Target, glycogen synthase from Tetrapoda (possibly a single domain): MPLVRSLSVTSLNGLPQWDGEDLPVEDLLLFEVSWEVTNKVGGICTVIQTKAKTTLDEWGENYFLLGPYFEHNVKTQVELCEPPNAAVKKAMDVIKANGYQVHFGRWLIEGSPYVVLFDIASAAWNLDRWKGEFWEASHIGIPYHDREANDALIFGSLTAWFLKEVLCLGLASSSLFLTARVHLGSSSPLGLR

Starting design, an 80-residue minibinder: DIMFDLFQKMLKSLDVGNWRVKLEFIFYDEDREVVVRVTRDAETGEYTVTVVAGDDVEEFLPKNEEELEEALDYIRDNYF

Computed backbone of the complex, before any changes:
């Protein structure tokens, strides 16, 4: 019996929130992922900005937004700083040591939430490798000229790698805990396929 | 779906050792929300994978890494 399924439950509530009964709250990290973090191209940016202060009030120093780095946006919207979280800093250092650019700061919106921003253009040298790996994993080929799919693969690959490194480095106490909110919106390279 | 596939690949590459695992991925697409949870009990090593999308709630109890991959493949194919 390789796969066991429970019966579908008619419920308006979905899964219960993570309760922290056996977890210190400070060990829980929330990452919110969107192409539109610091990069307004559609309505998702507004959705994130509208809720960021409330989310920060709940999660404090453990809330991080992940998005693309664009210098023209960052110059006016982000105060660059060093990450205060050790797992986040170490994960970023691993990515930098491998030849990629990643930046940390505060997004200058209400609440001033932390952001981790990946430079997509400077990572294009590894795109063919990521395409090959993605095909091996999913049997999905990305057309050579599909710029949006290329950007989505680069952004998604860097994001997944960053989260893996956070998990591997941040939980020395025998536990791996992480929540990621991923916006797939139709106006974003992460959406629609 | 690029992001779910990439997260599935990332999960496959993790060496969890004897660790307890509690991972939650919440994917938003317009008004649609899909929640995927993966938990692993440190003492038994048993996984639980849960997907919630609207009124649909499905739970999988993979006994090993092969069955974990099958559960994630099912979720990818039916929700993404």
């Amino acid at each position: 019996m390789p796969l066991v399924r429970s019966l579908s439950v008619t419920s308006l509530n979905g899964l219960p929130q993570w309760d922290g009964e056996d977890l210190p709250v400070e060990d829980l990290l929330l990452f919110e992922v969107s192409w539109e973090v610091t990069n307004k191209v559609g309505g998702i940016c507004t959705v994130i900005q509208t809720k960021a202060k409330t989310t920060l009030d709940e999660w404090g120093e453990n809330y991080f937004l992940l998005g693309p780095y664009f210098e023209h946006n960052v110059k006016t919207q982000v105060e660059l700083c060093e990450p205060p979280n050790a797992a986040v800093k170490k994960a970023m250092d691993v990515i930098k040591a491998n030849g990629y650019q990643v930046h940390f700061g505060r997004w200058l919106i209400e609440g001033s939430p932390y952001v981790v921003l990946f430079d997509i253009a400077s990572a294009a040298w590894n795109l063919d490798r990521w395409k090959g790996e993605f095909w091996e994993a999913s049997h999905i080929g990305i057309p050579y000229h599909d710029r949006e799919a290329n950007d989505a693969l680069i952004f998604g690959s860097l994001t997944a790698w960053f989260l893996k490194e956070v998990l591997c480095l941040g939980l020395a106490s025998s536990s791996l805990f992480l929540t990621a909110r991923v916006h797939l919106g139709s106006s974003s390279p992460l959406g629609l396929r | 779906d690029i992001m779910f596939d990439l997260f599935q690949k990332m999960l496959k590459s993790l060496d969890v050792g004897n660790w307890r695992v509690k991972l939650e991925f919440i994917f938003y697409d317009e008004d649609r929300e899909v929640v995927v949870r993966v938990t692993r009990d440190a003492e038994t090593g048993e996984y639980t994978v849960t997907v919630v999308a609207g009124d649909d709630v499905e739970e999988f109890l993979p006994k090993n890494e092969e069955e974990l991959e099958e559960a994630l493949d099912y979720i990818r194919d039916n929700y993404f």

The binder's first helix lay against a target surface spanning Phe134 and Ala152 to Leu167. Its first strand paired with the target around Leu176 to Val182, and its remaining strands faced the target's N-terminal region. All structures and binding effects here were computed, and none was tested experimentally.

The first design was Ser13Tyr+Phe60Trp+Glu67Gln. Ser13 had hydrogen-bonded to target Lys164, Phe60 had rested on target Leu3 and Arg5, and Glu67 had grazed the target's N-terminus. The changes rendered the binder far less sticky in the prediction. The binder shifted, Tyr13 traded the hydrogen bond for contact with target Ala160, Trp161 and Lys164, and Trp60 made only glancing contact. The larger rings may have fitted poorly.

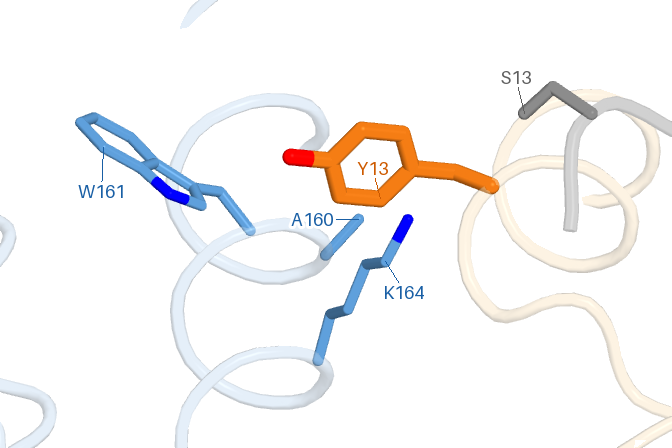
Ser13Tyr with target Ala160, Trp161 and Lys164, showing the old side chain in gray, the new in orange and the target in blue. The close-ups each come from a single predicted structure, whose polar contacts are dashed; the text goes by what most predictions agree on, which may be fewer bonds.

The starting design, still the current lead, next received Leu6Tyr+Arg20Tyr+Leu23Met+Ile26Tyr. Leu6 had touched target Phe134, Leu153 and Gly156, and Arg20 had salt-bridged target Asp22. Leu23 and Ile26 had lain along the target strand. The changes produced a large loss in predicted binding. Tyr6 added a hydrogen bond to target Ser157, but the strand pairing slid and the salt bridge disappeared, possibly outweighing that gain.

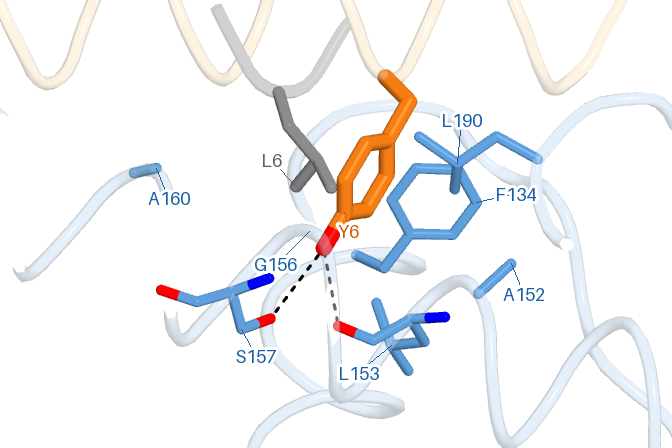
Leu6Tyr with target Phe134, Leu153, Gly156 and Ser157.

Leu6Val+Leu23Phe+Glu30Arg altered the same helix leucine, a leucine touching target Leu167 and Leu178, and a glutamate near target Ser186. For this variant, the computed strength of binding shrank. In a shifted pose, Val6 no longer reached target Leu153, Phe23 met only target Ala180, and Arg30 had no stable partner. Valine was perhaps too short for its hydrophobic patch.

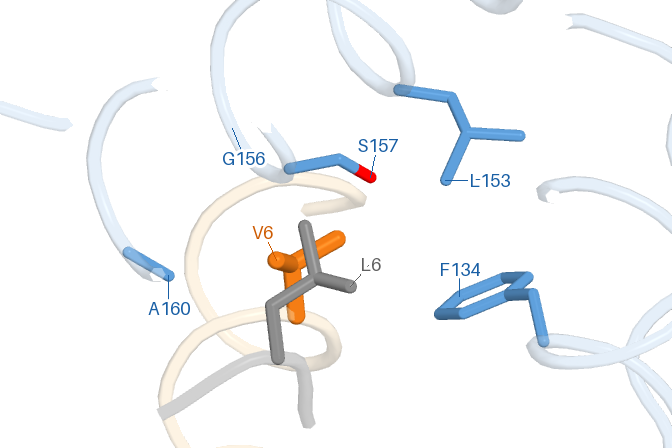
Leu6Val with target Phe134, Leu153 and Gly156.

In Lys9Arg+Leu14Trp+Lys22Ala+Glu30Ser, the original lysines had salt-bridged target Glu133 and Asp22, respectively, Leu14 had touched target Lys164 and Leu167, and Glu30 had been peripheral. Against the target, this form was predicted to perform worse than the current lead. The binder moved, both bridges were lost, and Ala22 kept only backbone bonds. Arg9 met target Ala137 instead, so retaining the charge did not retain the pairing.

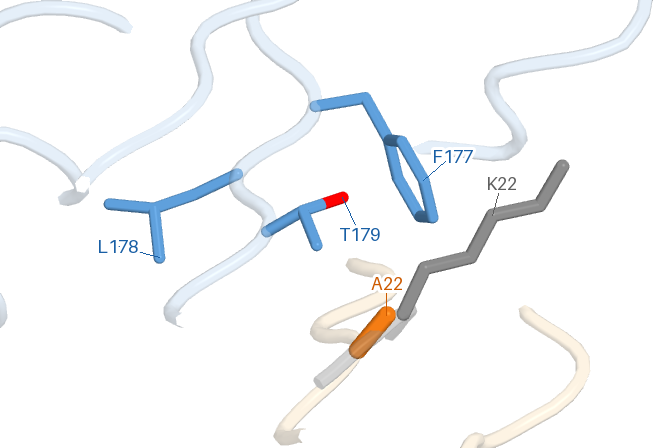
Lys22Ala with target Phe177, Leu178 and Thr179.

Met10Ile+Glu24Ala+Glu67Tyr+Tyr74Glu followed. Met10 had touched target Ala160 and Lys164, Glu24 had hydrogen-bonded to target Trp18, Glu67 had been marginal, and Tyr74 had leaned on target Arg5. The changes made the modelled binder less sticky. The pose shifted, Ile10 retained only target Ala160, Ala24 could not supply the side-chain hydrogen bond, and positions 67 and 74 disengaged. Shorter side chains at 10 and 24 may have contributed.

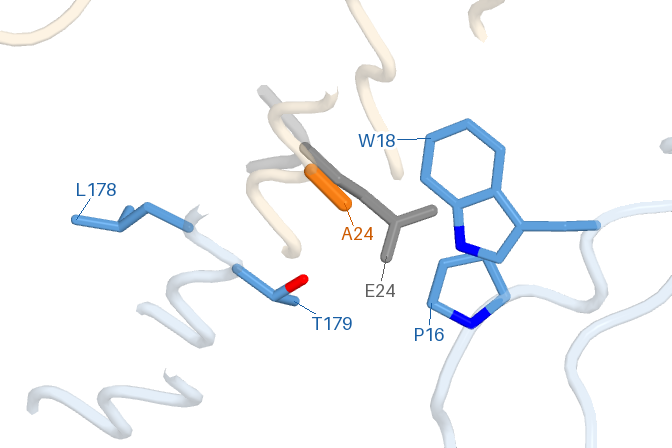
Glu24Ala with target Pro16, Trp18 and Thr179.

The next design was Val21Ile+Tyr28Glu+Arg37Tyr+Pro62Ala. Val21 had touched target Leu176, Tyr28 target Arg181 and His183, and Arg37 target Leu15, Pro16 and Trp18; Pro62 had no steady partner. Introduced into the current lead, the changes produced a gain in predicted binding, and all were carried forward. The strand pairing shifted, Ile21 met target Leu178, Glu28 hydrogen-bonded to target His183 and touched Ile44, and Tyr37 lay against target Trp18. The polar anchor and aromatic contact plausibly helped, although no change was isolated.

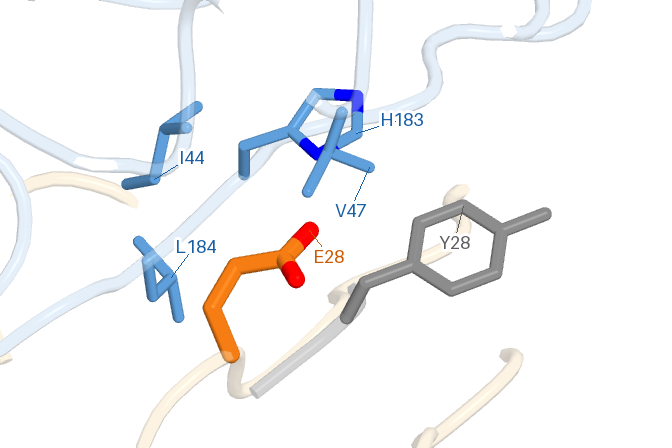
Tyr28Glu with target Ile44, His183 and Leu184.

Phe27Met+Phe60Met+Leu61Gly replaced residues that had touched target Leu184, touched target Val4 and skimmed target Leu3, respectively. For this variant, the predicted strength of binding persisted at about the same level, and the current lead was retained. Met27 loosened its contact, Met60 kept its own, and Gly61 formed a backbone hydrogen bond with target Leu3. Small gains and losses may have cancelled.

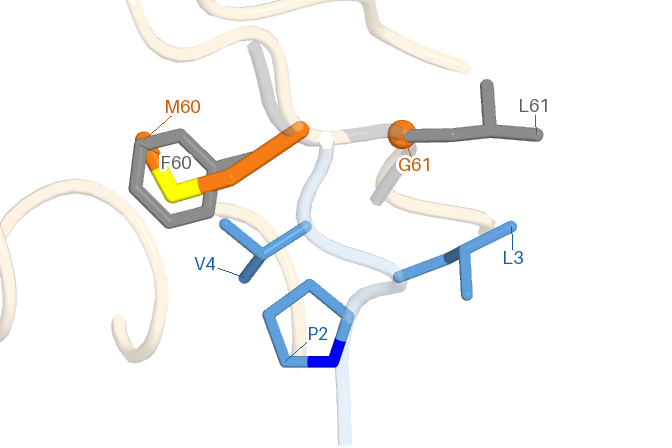
Phe60Met+Leu61Gly with target Pro2, Leu3 and Val4.

In Ile2Met+Leu6Asn+Trp19Tyr+Arg20Glu, Ile2 and Leu6 had shared target Phe134, Trp19 had touched target Leu167 and Leu171, and Arg20 had lain on target Trp18 and Phe177. This form performed worse than the current lead in the calculation. Met2 kept the phenylalanine, but Asn6 touched only target Gly156, Tyr19 lost target Leu167, and Glu20 lost target Trp18. Polar asparagine probably suited the hydrophobic patch poorly.

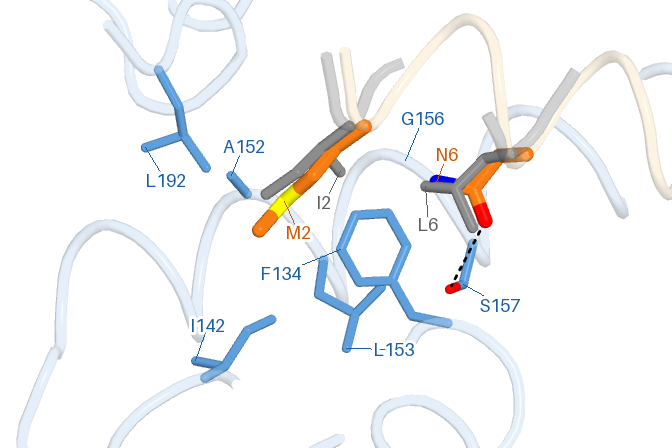
Ile2Met+Leu6Asn with target Phe134, Ile142, Leu153 and Gly156.

Asp1Leu+Val16Phe+Thr50Val altered loosely engaged positions: Asp1 had brushed target Leu184, Leu190 and Leu192, Val16 had brushed target Leu171, and Thr50 had no stable contact. The changes rendered the binder stickier in the prediction, and this design became the current lead. Leu1 settled on target Leu184, Phe16 on target Leu169, and Val50 on target Leu15 and Trp18, while Arg20 regained its bridge to target Asp22. Together, the changes probably buried more hydrophobic surface.

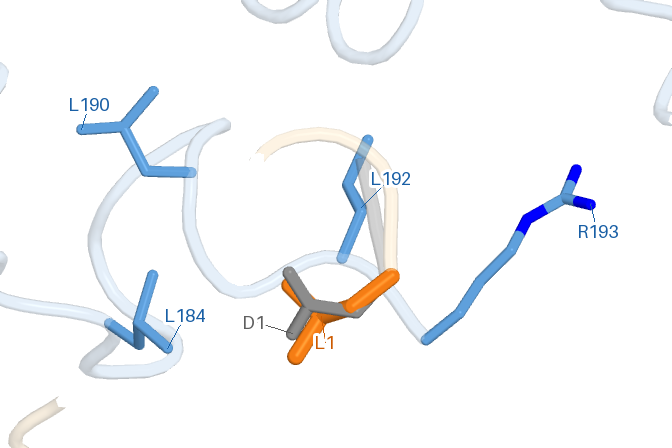
Asp1Leu with target Leu184, Leu190 and Leu192.

Met10Glu+Phe27Leu+Glu59Met came next. Met10 had touched target Ala160, Leu163 and Lys164, Phe27 had covered target Leu184, and Glu59 had salt-bridged target Arg5. Introduced into the current lead, the changes produced a loss in computed binding. Glu10 lost target Leu163, Leu27 scarcely reached its partner, and Met59 moved to target Leu7. Removing a charge pair while putting charge on a largely nonpolar face was a likely cause.

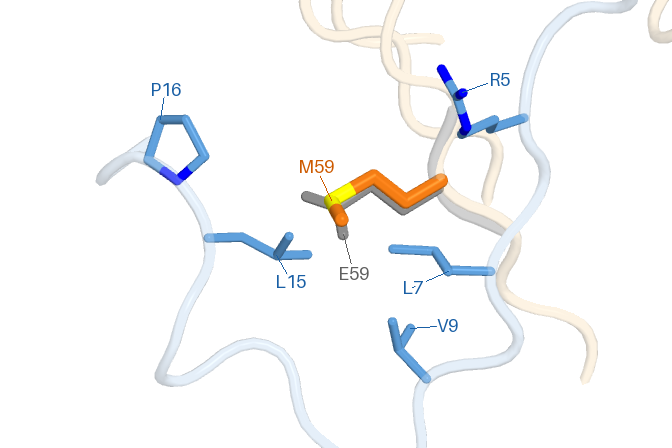
Glu59Met with target Arg5, Leu7 and Leu15.

In Asn18Met+Tyr37Leu+Glu70Lys, Asn18 and Glu70 had made little or no contact, whereas Tyr37 had touched target Trp18 and Phe177 and hydrogen-bonded to the target backbone at Pro16 and Gln17. For this variant, the predicted strength of binding shrank sharply. The binder shifted, and none of the new residues held a contact. Leucine lacked tyrosine's ring and hydroxyl, which may explain much of the loss.

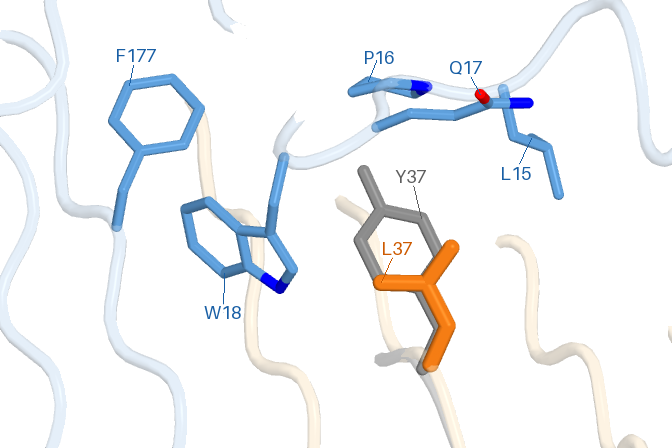
Tyr37Leu with target Pro16, Gln17, Trp18 and Phe177.

The next design was Asp5Ile+Arg20Asn+Asp55Glu+Glu67Lys. Asp5 had touched target Phe134, and Asp55 had grazed target Leu7 and Val9. Arg20 had bonded to target Gln17 and Asp22, and Glu67 to the backbone of target Met1. This form was expected to bind worse than the current lead. Ile5 added target Ser138, but the strand pairing slipped, Asn20 lost both bonds, and Glu55 and Lys67 had no partners. Asparagine presumably lacked the necessary reach and charge.

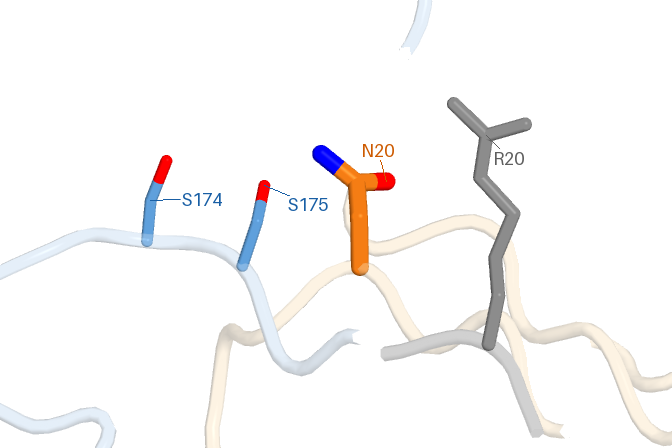
Arg20Asn with target Ser174 and Ser175.

Glu24Ala+Glu59Lys+Leu61Gly+Glu67Lys replaced glutamates bonded to target Arg181, Arg5 and Met1, respectively, and a leucine paired with target Leu3. The changes left the modelled binder far less sticky. The pose moved, both salt bridges vanished, Lys59 turned to target Gln17, and Gly61 and Lys67 detached. Since Leu61Gly had been tolerated in an earlier design, the lost acidic groups were the likelier cause.

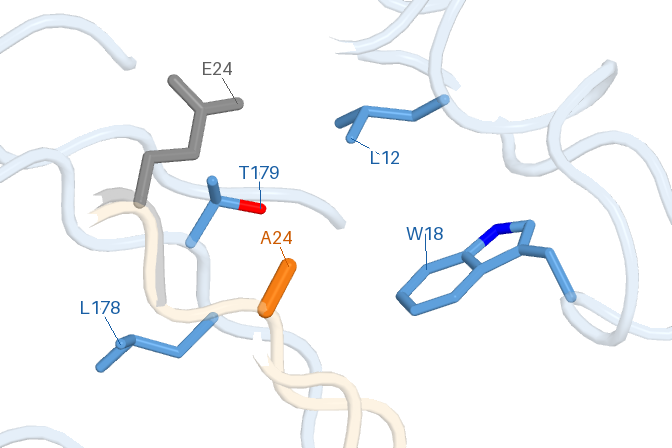
Glu24Ala with target Trp18, Leu178 and Thr179.

In Leu6Pro+Phe16Ser+Lys22Leu, Leu6 had occupied its hydrophobic patch, Phe16 had touched target Leu169, and Lys22 had lain across target Trp18, Phe177 and Thr179. Introduced into the current lead, the changes produced a loss in predicted binding. The binder shifted, Pro6 lost target Phe134 and Leu153, Ser16 made little contact, and Leu22 exchanged the aromatic partners for target Leu7 and Leu15. Reduced hydrophobic cover probably contributed, and proline may have strained the helix.

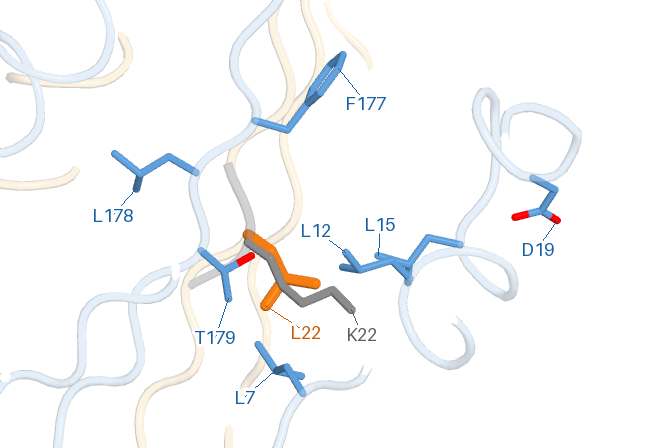
Lys22Leu with target Leu7, Leu15, Phe177 and Thr179.

Glu28Thr+Asp29Thr+Glu59Tyr replaced acidic residues bonded to target His183, Ser186 and Arg5, respectively. For this variant, the computed strength of binding fell steeply. Thr28 made only backbone bonds, Thr29 skimmed target Leu184, and Tyr59 preserved its packing and added target Pro16 but could form no salt bridge. The extra surface apparently did not replace the polar interactions.

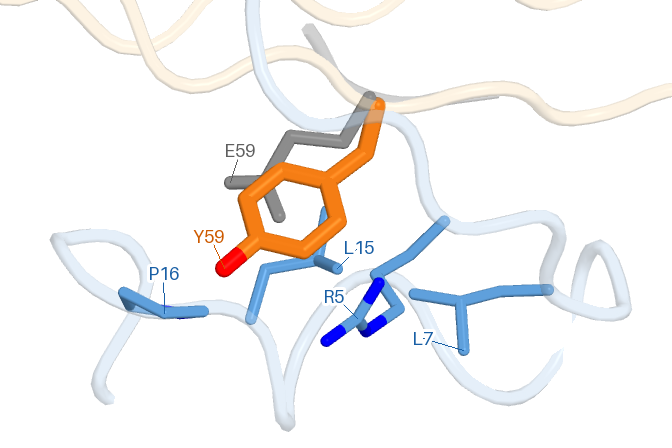
Glu59Tyr with target Arg5, Leu7, Leu15 and Pro16.

Arg20Phe+Asp29Gln+Glu67Tyr altered residues bonded to target Gln17 and Asp22, to target Ser186, and to target Met1, respectively. Against the target, this form was predicted to perform worse than the current lead. Phe20 lay on target Trp18 and Phe177 without arginine's side-chain bonds, Gln29 kept only one of its links to target Ser186, and Tyr67 disengaged. Again, aromatic bulk seemed a poor substitute for polar contacts.

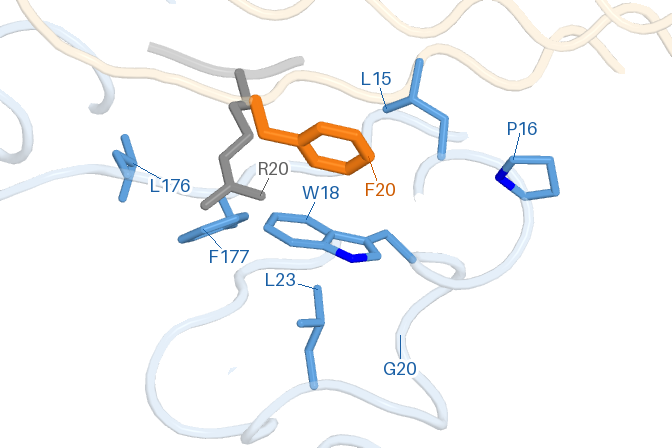
Arg20Phe with target Trp18, Leu176 and Phe177.

In Glu24Ile+Glu58Arg+Glu67Gln, Glu24 had salt-bridged target Arg181, Glu58 had brushed target Val4 and Arg5, and Glu67 had held the target's N-terminus. The changes rendered the binder much less sticky in the prediction. The strand pairing slid, Ile24 lost the bridge, Arg58 only grazed target Leu3, and Gln67 let go. Removing negative charge near the target's arginines may have been responsible.

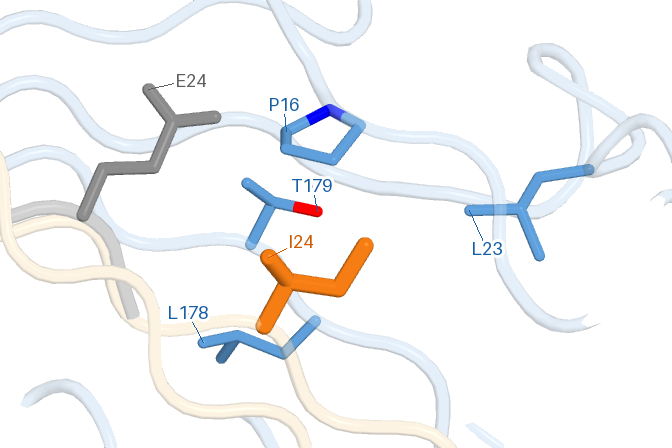
Glu24Ile with target Leu178 and Thr179.

The next design was Met3Phe+Ile21Val+Glu28Val+Glu70Asn. Met3 had sat among target Gly156, Val182 and Leu190, Ile21 had touched target Leu167, Glu28 had hydrogen-bonded to target His183, and Glu70 had been marginal. Introduced into the current lead, the changes produced a large loss in predicted binding. Val21 kept its partner, but Phe3 moved toward target Glu148, Ala149 and Ala152, Val28 lost the histidine, and Ile2 left target Phe134. The rigid ring may have displaced the helix.

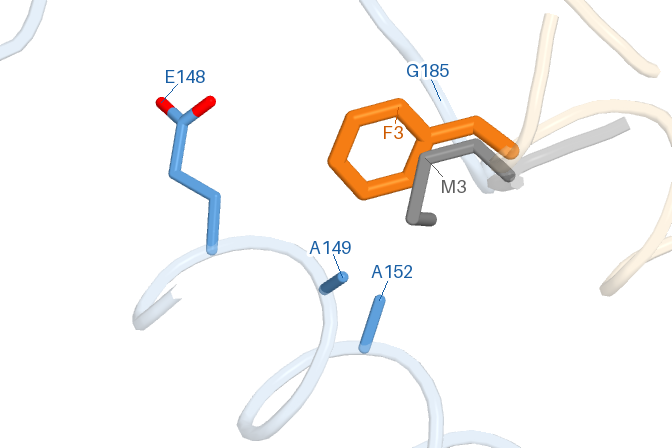
Met3Phe with target Glu148, Ala149, Ala152 and Gly185.

The best design overall carried Asp1Leu+Val16Phe+Val21Ile+Tyr28Glu+Arg37Tyr+Thr50Val+Pro62Ala. It was predicted to bind far better than the starting design, with a confidently modelled interface.

Its sequence was: LIMFDLFQKMLKSLDFGNWRIKLEFIFEDEDREVVVYVTRDAETGEYTVVVVAGDDVEEFLAKNEEELEEALDYIRDNYF

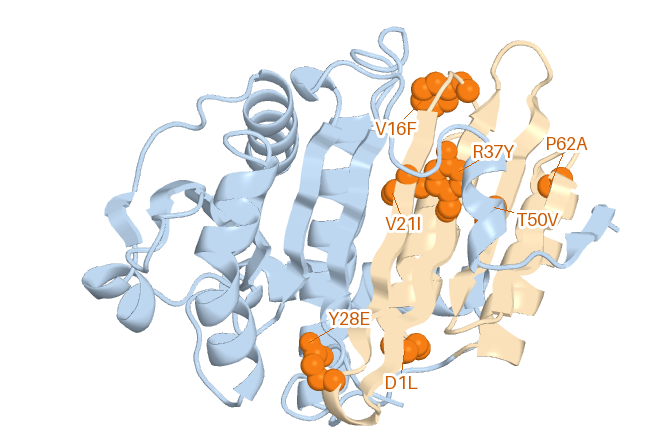
The final complex, with the target in pale blue, the binder in pale orange and side chains differing from the start as orange spheres.

Because changes came in groups, preferences at single positions remained inferences. The predictions favored a hydrophobic binder helix, with Ile2, Met3, Leu6, Phe7 and Met10 covering the target from Phe134 to Leu163. They also favored nonpolar residues at the margins: Leu1, Phe16 and Val50 against target Leu184, Leu169 and Trp18, respectively. Binder Tyr37 offered both a ring for target Trp18 and a hydrogen bond to the nearby backbone.

Along the paired strands and adjoining regions, the predictions favored specific polar partners: binder Arg20 for target Asp22, Glu24 for Arg181, Glu28 for His183, Asp29 for Ser186, Glu59 for Arg5 and Glu67 for the N-terminus. Methionine at binder positions 27 and 60 and glycine at 61 were tolerated together. The predictions argued against replacing Leu6 or Met10, adding a ring at position 3 or 13, shortening Tyr37, and trading the charged anchors for neutral or oppositely charged side chains.